# Substitutions in a minibinder against a Terrabacteria HMA domain

The binder covered a patch of loop, helix and strand on an HMA domain-containing protein from the Terrabacteria group. This surface combined an exposed nonpolar loop with an adjoining helix bearing methionine, histidine and aspartate, the polar end of another helix, and charged strand residues.

Target sequence: MRKITVKIEGMICPMCESHICDAIRKSFLVRKVTASRKAGEAVILADEPVSHEALKRAVDSTGYRVLQVREEPWQKRSLFHRS

Starting design, a 75-residue minibinder: GPSYPPVSNEELREVMYSLMSPEERRRVAEKVGERNFELAFRGDLNMIRRRGARDLEELKRRSEEFIRQIRELLQ

Structure prediction before any mutation:
Amino acid sequence: MRKITVKIEGMICPMCESHICDAIRKSFLVRKVTASRKAGEAVILADEPVSHEALKRAVDSTGYRVLQVREEPWQKRSLFHRS
Amino acid sequence: GPSYPPVSNEELREVMYSLMSPEERRRVAEKVGERNFELAFRGDLNMIRRRGARDLEELKRRSEEFIRQIRELLQ
């Protein structure tokens, strides 16, 4: 599982956060996406790697601007804690 | 995938000036920065267009919730 963090310029209200999440969900198969105007970031959880160029293009096409894309392996704690 | 046509600078200004007074625009820009304000407003209008808004009056009408939230930044 991958955690992708996208730094985004232009999110100043809750509607902005919704617009970013909608654009990402429309373009990519993701498990979860959240956007935070306080952090200036969207965080994506996906089973497979997502092309950083494609992600930047999808977000930039909304009129918001991607400043940085960072990706790291992610481990869901509850999946490994007990079953 | 295909890109949507962005709203023009003319459309952006017309909606912004119709819905916000010069004083309100100045106060928002002071609080969040002119670039952030422009990006957010353009982002909202582009998403409205993607959802089928076809003329200026519909852009204005469907922007009302965004404007309400922007005004909340002033309080």

The structures and binding effects described here were all predicted by computation, and none was measured. In the starting design, binder helices 2, 3 and 4 surrounded target I12. Helix 3 also reached target E9, G10, H19, D22, S61 and T62, while helix 4 covered target C13, P14 and M15. Each trial modified the best design so far, called the reference, and was compared with it. Substitutions, all in the binder, were carried forward only where stated.

## Trial 1: R50Q and L73A

Binder R50, changed to glutamine, had hydrogen-bonded to target S61 and lain against T62, while L73, shortened to alanine, had touched target I12. Predicted binding was much weaker. The variant could not be placed reliably on the target. Trimming side chains at separate parts of the interface may have removed too much support, but neither substitution was tested alone.

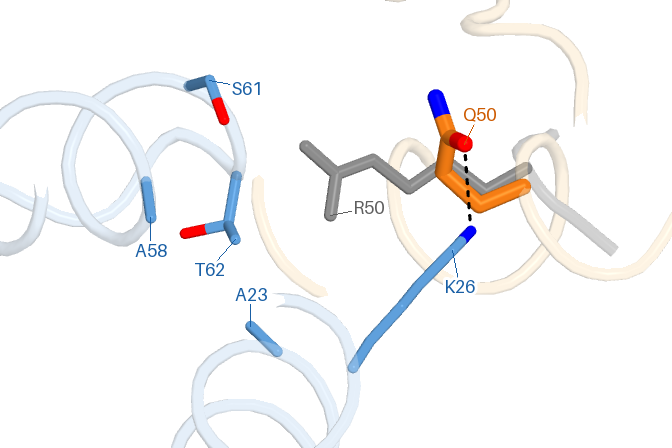
Binder R50Q is shown with target A23, K26, A58, S61 and T62, with the old side chain in gray, the new one in orange and target residues in blue. Here and below, any dashes link polar atoms that lie close in one sampled model; only those that persist from model to model count as bonds in the text.

## Trial 2: R50Y and Q69I

Tyrosine replaced R50 beside target S61 and T62, and isoleucine replaced Q69, which had covered target C13, P14 and M15 and hydrogen-bonded to the M15 backbone. The pair was expected to hurt. Y50 only grazed target K26, and I69 kept target C13 and M15 but lost P14 and the backbone bond. Isoleucine has no polar side-chain group to make that bond, which may explain part of the decline.

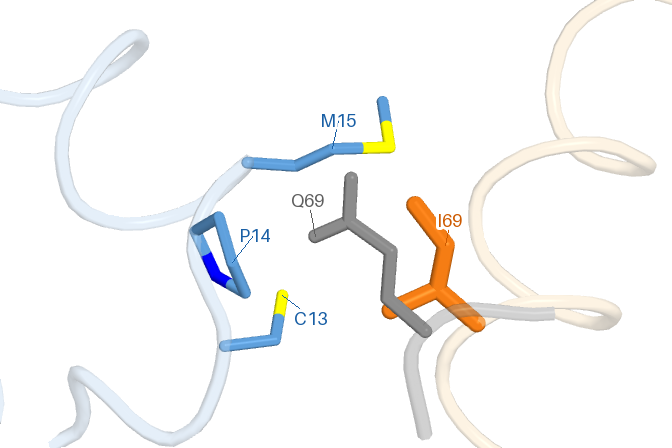
Binder Q69I is shown beside target C13, P14 and M15.

## Trial 3: M47L

M47, which had rested against target H19, became leucine. The result was a far poorer predicted binder. No dependable bound arrangement emerged. Leucine is also nonpolar, but its shorter, branched side chain may have lacked the reach or shape to lie along the histidine ring.

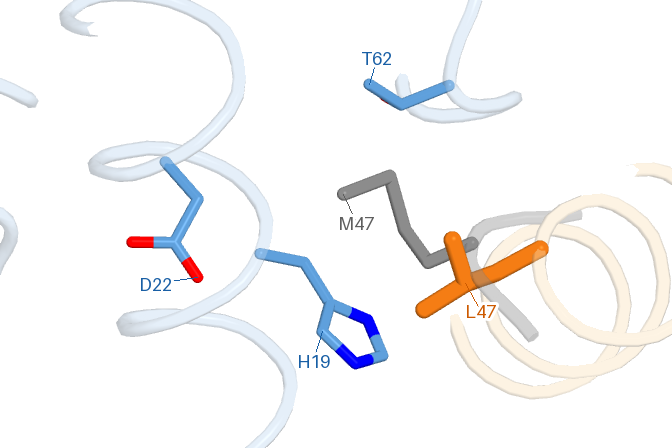
Binder M47L appears with target H19, D22 and T62.

## Trial 4: N46S

Serine took the place of N46, whose side chain had touched target T62 and hydrogen-bonded to its backbone. This was predicted to be strongly deleterious. The complex was too uncertain for contacts to be assigned. Serine can form hydrogen bonds, but was plausibly too short to make this one.

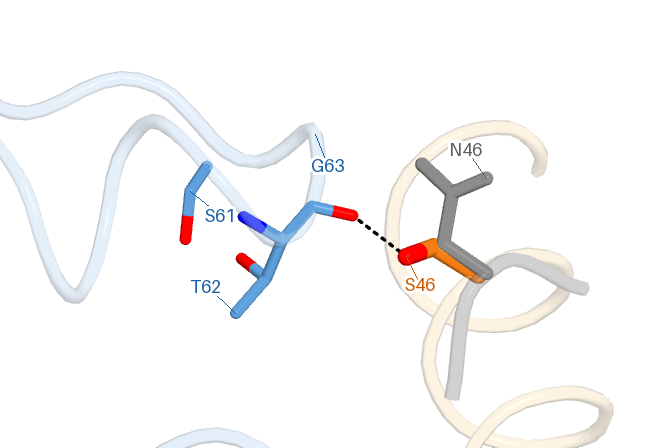
Binder N46S is drawn near target S61, T62 and G63.

## Trial 5: V32F and R35Q

V32, in contact with target I12, was enlarged to phenylalanine, and R35, salt-bridged to target E9 near the like-charged target R65, became glutamine. Predicted binding was weaker. F32 still met target I12, whereas Q35 only brushed target E9 and R65. Binder N36 lost its packing against target I12, binder F37 gained such a contact, and binder L73 reached target C13. Either the missing salt bridge or this rearrangement could have been responsible.

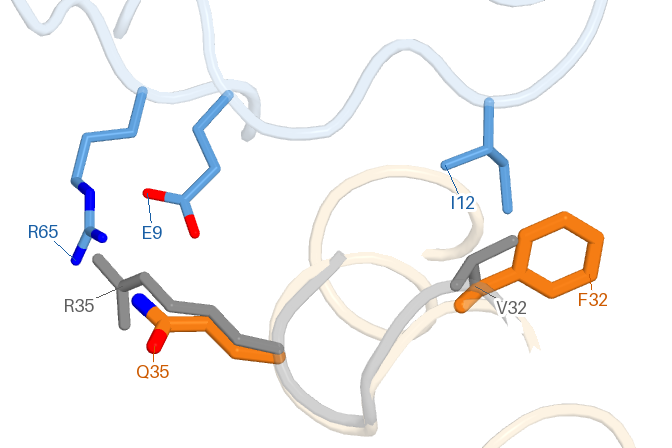
Binder R35Q and V32F are shown with target E9, I12 and R65.

## Trial 6: A40L

The methyl group of A40 in helix 3 had sat against target I12, and leucine was substituted there. The change was expected to hurt considerably. Modelling gave no trustworthy placement. An alanine at an interface often marks a close approach between chains, so the larger side chain probably lacked room.

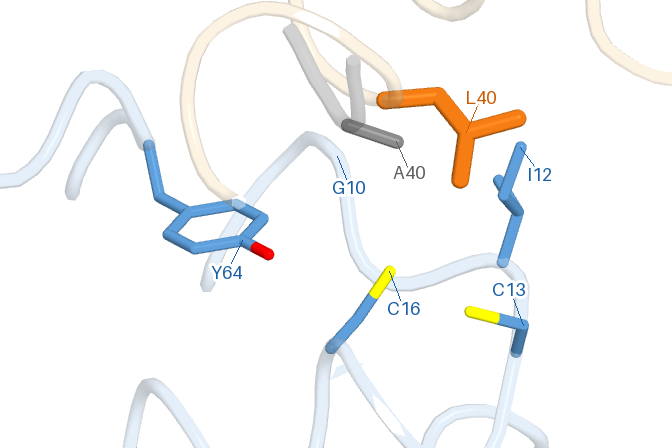
Binder A40L, laid onto the earlier design's pose, is shown with target G10, I12, C13, C16 and Y64.

## Trial 7: R50K and E65M

Lysine replaced R50, the partner of target S61 and T62, and methionine replaced E65, which had leaned on target M15. Together they were predicted to be neutral. K50 made only marginal contact with target S61, and M65 remained against target M15. The hydrogen bond from R50 therefore seemed dispensable here, perhaps because the positive charge was kept or because methionine packing compensated.

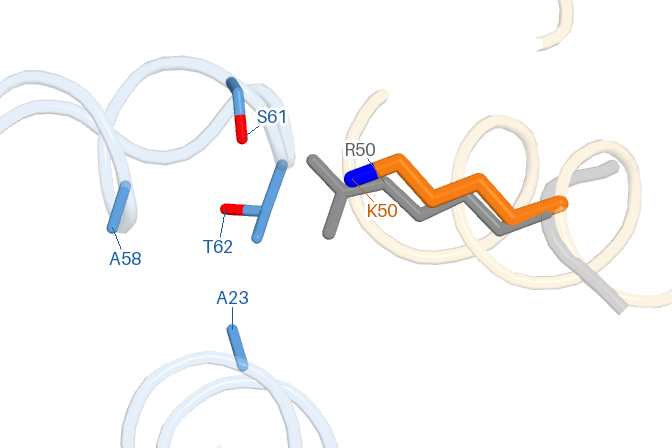
Binder R50K appears alongside target A23, A58, S61 and T62.

## Trial 8: A40V

A40, next to target I12, was changed to valine. Predicted binding became far weaker, and the binding geometry was unresolved. Together with the leucine result, this suggested a space too tight for even a modest increase in bulk.

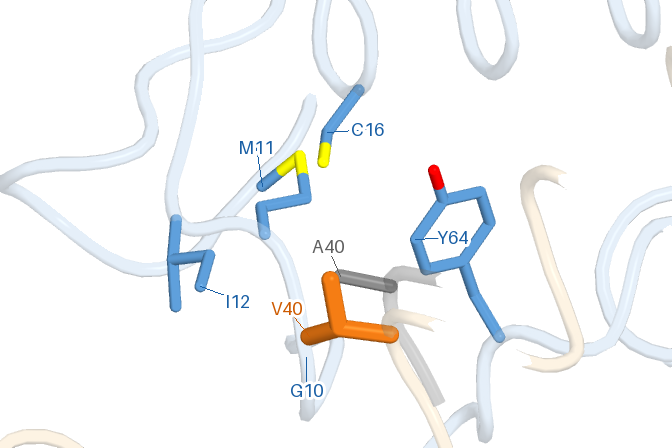
Binder A40V is drawn with target G10, M11, I12, C16 and Y64.

## Trial 9: L39F

Phenylalanine was introduced at L39, which had lain over target E9 and G10. The variant was a poorer predicted binder. F39 touched target E9 and R65 but left G10, and binder R35 no longer packed against target E9. The rigid ring apparently fitted the surface near the glycine less well and disturbed its neighbour.

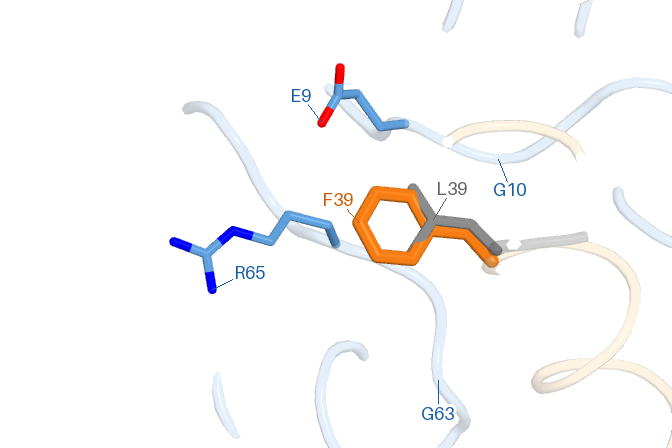
Binder L39F is shown near target E9, G10, G63 and R65.

## Trial 10: L73R

L73, a helix 4 contact for target I12, became arginine. The substitution was predicted to be highly deleterious. No reliable complex was obtained, but a long, charged side chain was presumably a poor replacement in the nonpolar cluster around the isoleucine.

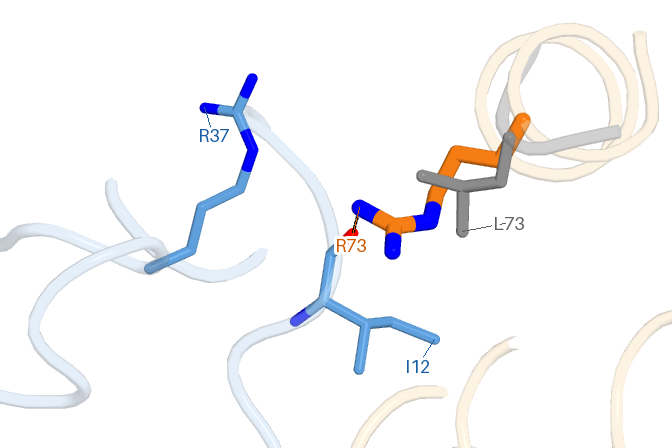
Binder L73R appears with target I12 and R37.

## Trial 11: N46Q

N46, hydrogen-bonded to the backbone of target T62, was lengthened to glutamine. This was expected to hurt. Q46 still touched target T62 but made no hydrogen bond, and binder N36 lost its packing against target I12. As both a shorter and a longer polar residue fared worse, asparagine probably had the length this backbone bond required.

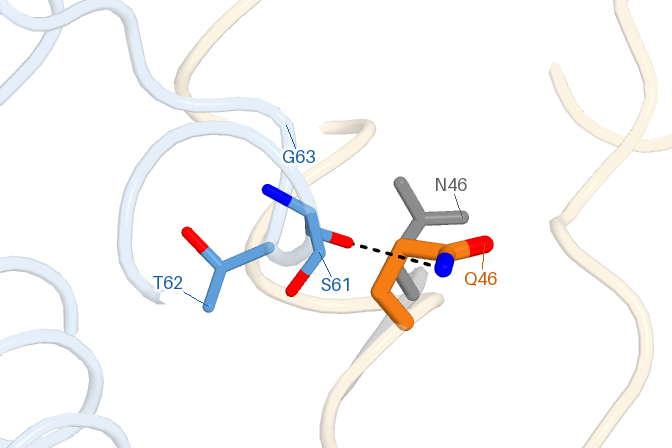
Binder N46Q is shown beside target S61, T62 and G63.

## Trial 12: F37Y and L73M

F37, which had only skimmed target I12, became tyrosine, and L73, which had packed against the same residue, became methionine. Weaker binding was predicted. Both new side chains made only glancing contact with target I12. Looser packing at position 73 was a plausible cause, although an effect of the added hydroxyl could not be excluded.

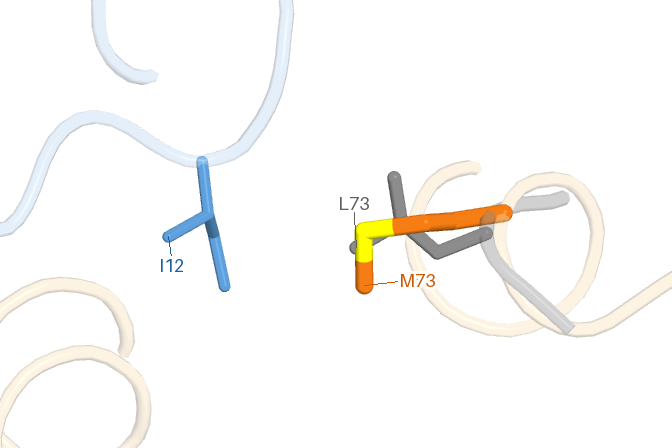
Binder L73M is drawn next to target I12.

## Trial 13: P5E and I70L

Glutamate replaced P5, a loop residue with no persistent target contact, and leucine replaced I70, which had touched target I12 and C13. The pair was predicted to be beneficial, and both substitutions were carried into the new reference. E5 likewise made no lasting contact, while L70 kept target I12 and released C13. The contacts did not explain the gain. Leucine may have suited the helix better, or the added negative charge may have mattered, but the effects were not separated.

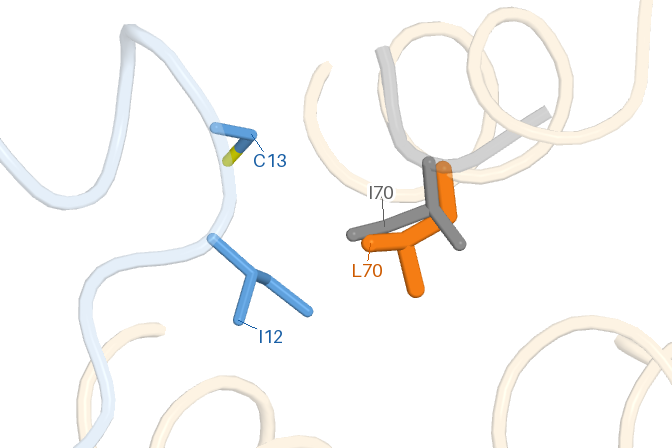
Binder I70L is shown with target I12 and C13.

## Trial 14: V32G and L70F

V32 and L70, both against target I12, were changed to glycine and phenylalanine, respectively. This produced a much poorer predicted binder than the reference. Its position on the target remained uncertain. Glycine may have left a gap and loosened helix 2, and phenylalanine may have crowded the isoleucine.

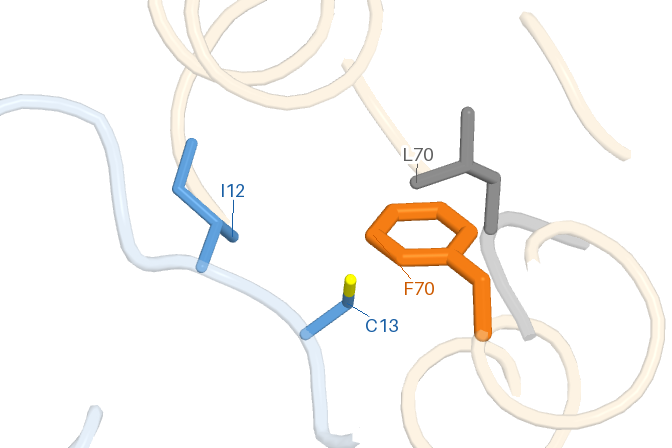
Binder L70F appears beside target I12 and C13.

## Trial 15: N36Y and G43T

Tyrosine replaced N36, which had hydrogen-bonded to the backbone of target G10 and touched I12. Threonine replaced G43, which had lain at the edge of contact with target H19, T62 and Y64. The combination was expected to hurt greatly. No credible bound structure was found. Loss of the backbone bond, or added bulk at either site, could have prevented helix 3 from seating.

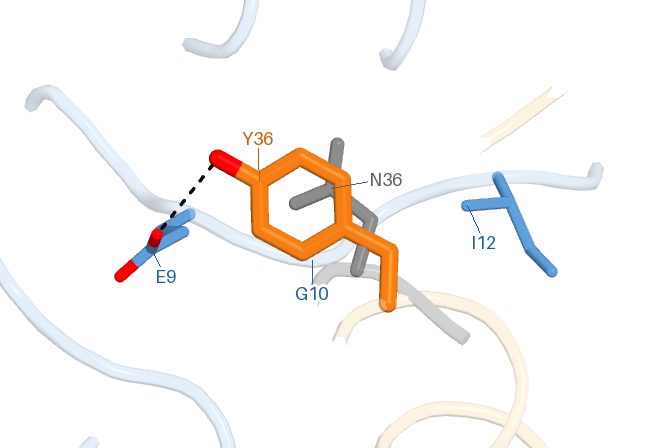
Binder N36Y is drawn with target E9, G10 and I12.

## Trial 16: R35Y and M47Y

Tyrosines replaced R35, the salt-bridge partner of target E9, and M47, which in this reference touched target H19 and T62. Predicted binding was essentially unchanged. Y35 lay against target E9 and R65, and Y47 met target H19 and D22, hydrogen-bonding to the latter. The salt bridge at position 35 was gone, as was that between binder R51 and target D22. The new contacts and relief of repulsion near target R65 may have balanced these losses.

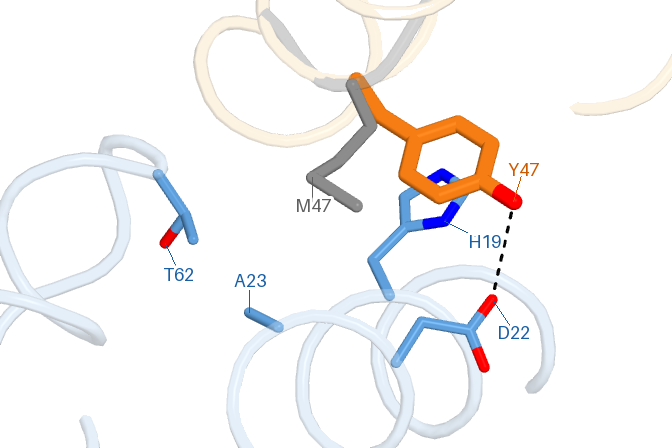
Binder M47Y is shown with target H19, D22, A23 and T62.

## Trial 17: N9S

N9 in binder helix 1, which had no consistent contact with the target, became serine. The substitution was predicted to be neutral. S9 also stayed out of the interface, the likely reason it mattered little. Binder D44 gained packing against target H19 without evident benefit.

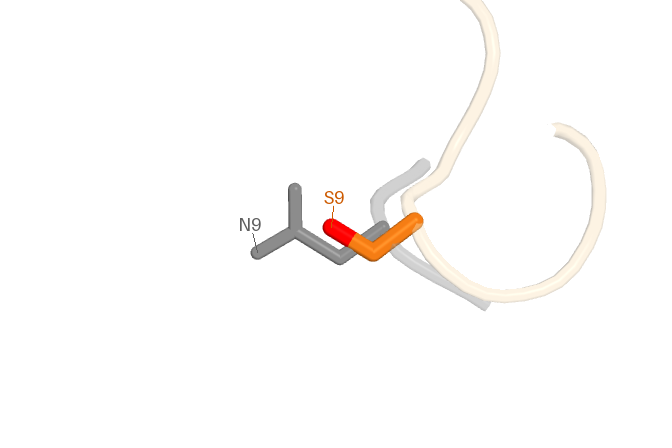
Binder N9S is shown with no target residue close enough to be drawn.

## Trial 18: D44H

D44, which had hydrogen-bonded to target H19, was changed to histidine. Predicted binding was much stronger, and the variant became the reference. H44 kept a hydrogen bond to target H19 and also packed against it. Binder R51 gained a hydrogen bond to target H19, while binder Q69 lost contact with target C13. The ring probably supplied a broader contact surface without giving up polar pairing, and removing a negative charge may have eased the approach to the helix bearing target D22.

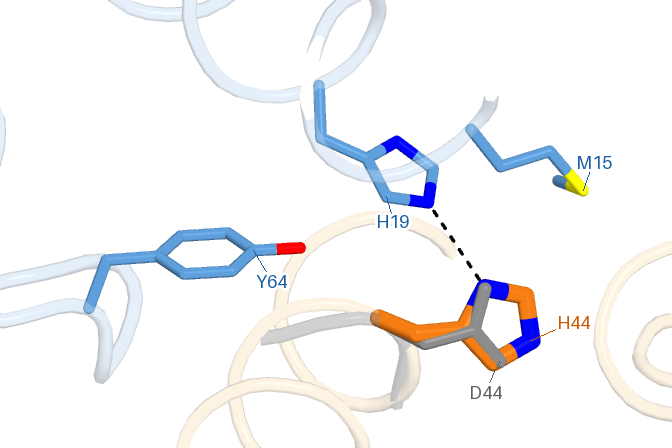
Binder D44H appears with target M15, H19 and Y64.

## The design with P5E, D44H and I70L

The best design overall carried P5E, D44H and I70L. It was a far better predicted binder than the starting design, and its interface was modelled with confidence.

Final sequence: GPSYEPVSNEELREVMYSLMSPEERRRVAEKVGERNFELAFRGHLNMIRRRGARDLEELKRRSEEFIRQLRELLQ

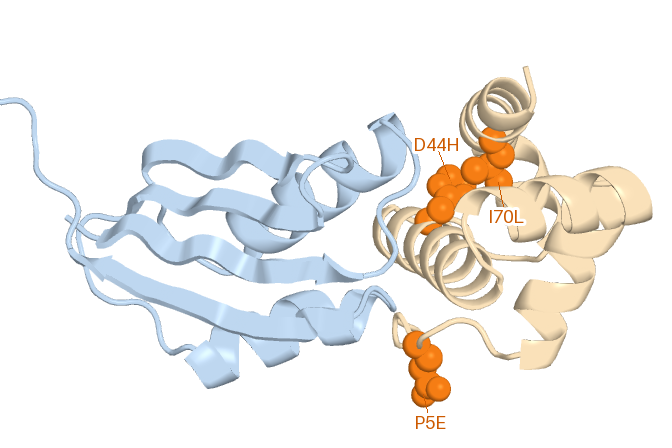
The whole final complex is shown with the target in pale blue, the binder in pale orange and the side chains that differ from the start as orange spheres.

## What the predictions favored

The predictions favored a close-fitting, largely nonpolar enclosure for target I12, formed by binder V32, A40, L70 and L73. Position 40 needed to stay small, and leucine was preferred at 73. Variants with extra bulk, a truncated side chain or a charge at these positions were all poorer predicted binders, although several carried another substitution. Nearby, leucine suited binder position 39 better than phenylalanine.

Around this core, the favored designs kept amides that hydrogen-bonded to the target backbone: binder N36 to target G10, binder N46 to target T62, and binder Q69 to target M15. The evidence was clearest at 46, where both shortening and lengthening were expected to hurt.

At target H19, the predictions favored a side chain at binder position 44 able both to pack and to hydrogen-bond, with histidine giving the clearest gain. It was flanked by binder M47, where leucine was best avoided, and by binder R51, which bridged target H19 and D22. Binder positions 35, 50 and 65 appeared more tolerant, as did 47 toward tyrosine, but only in particular paired substitutions that brought no predicted gain.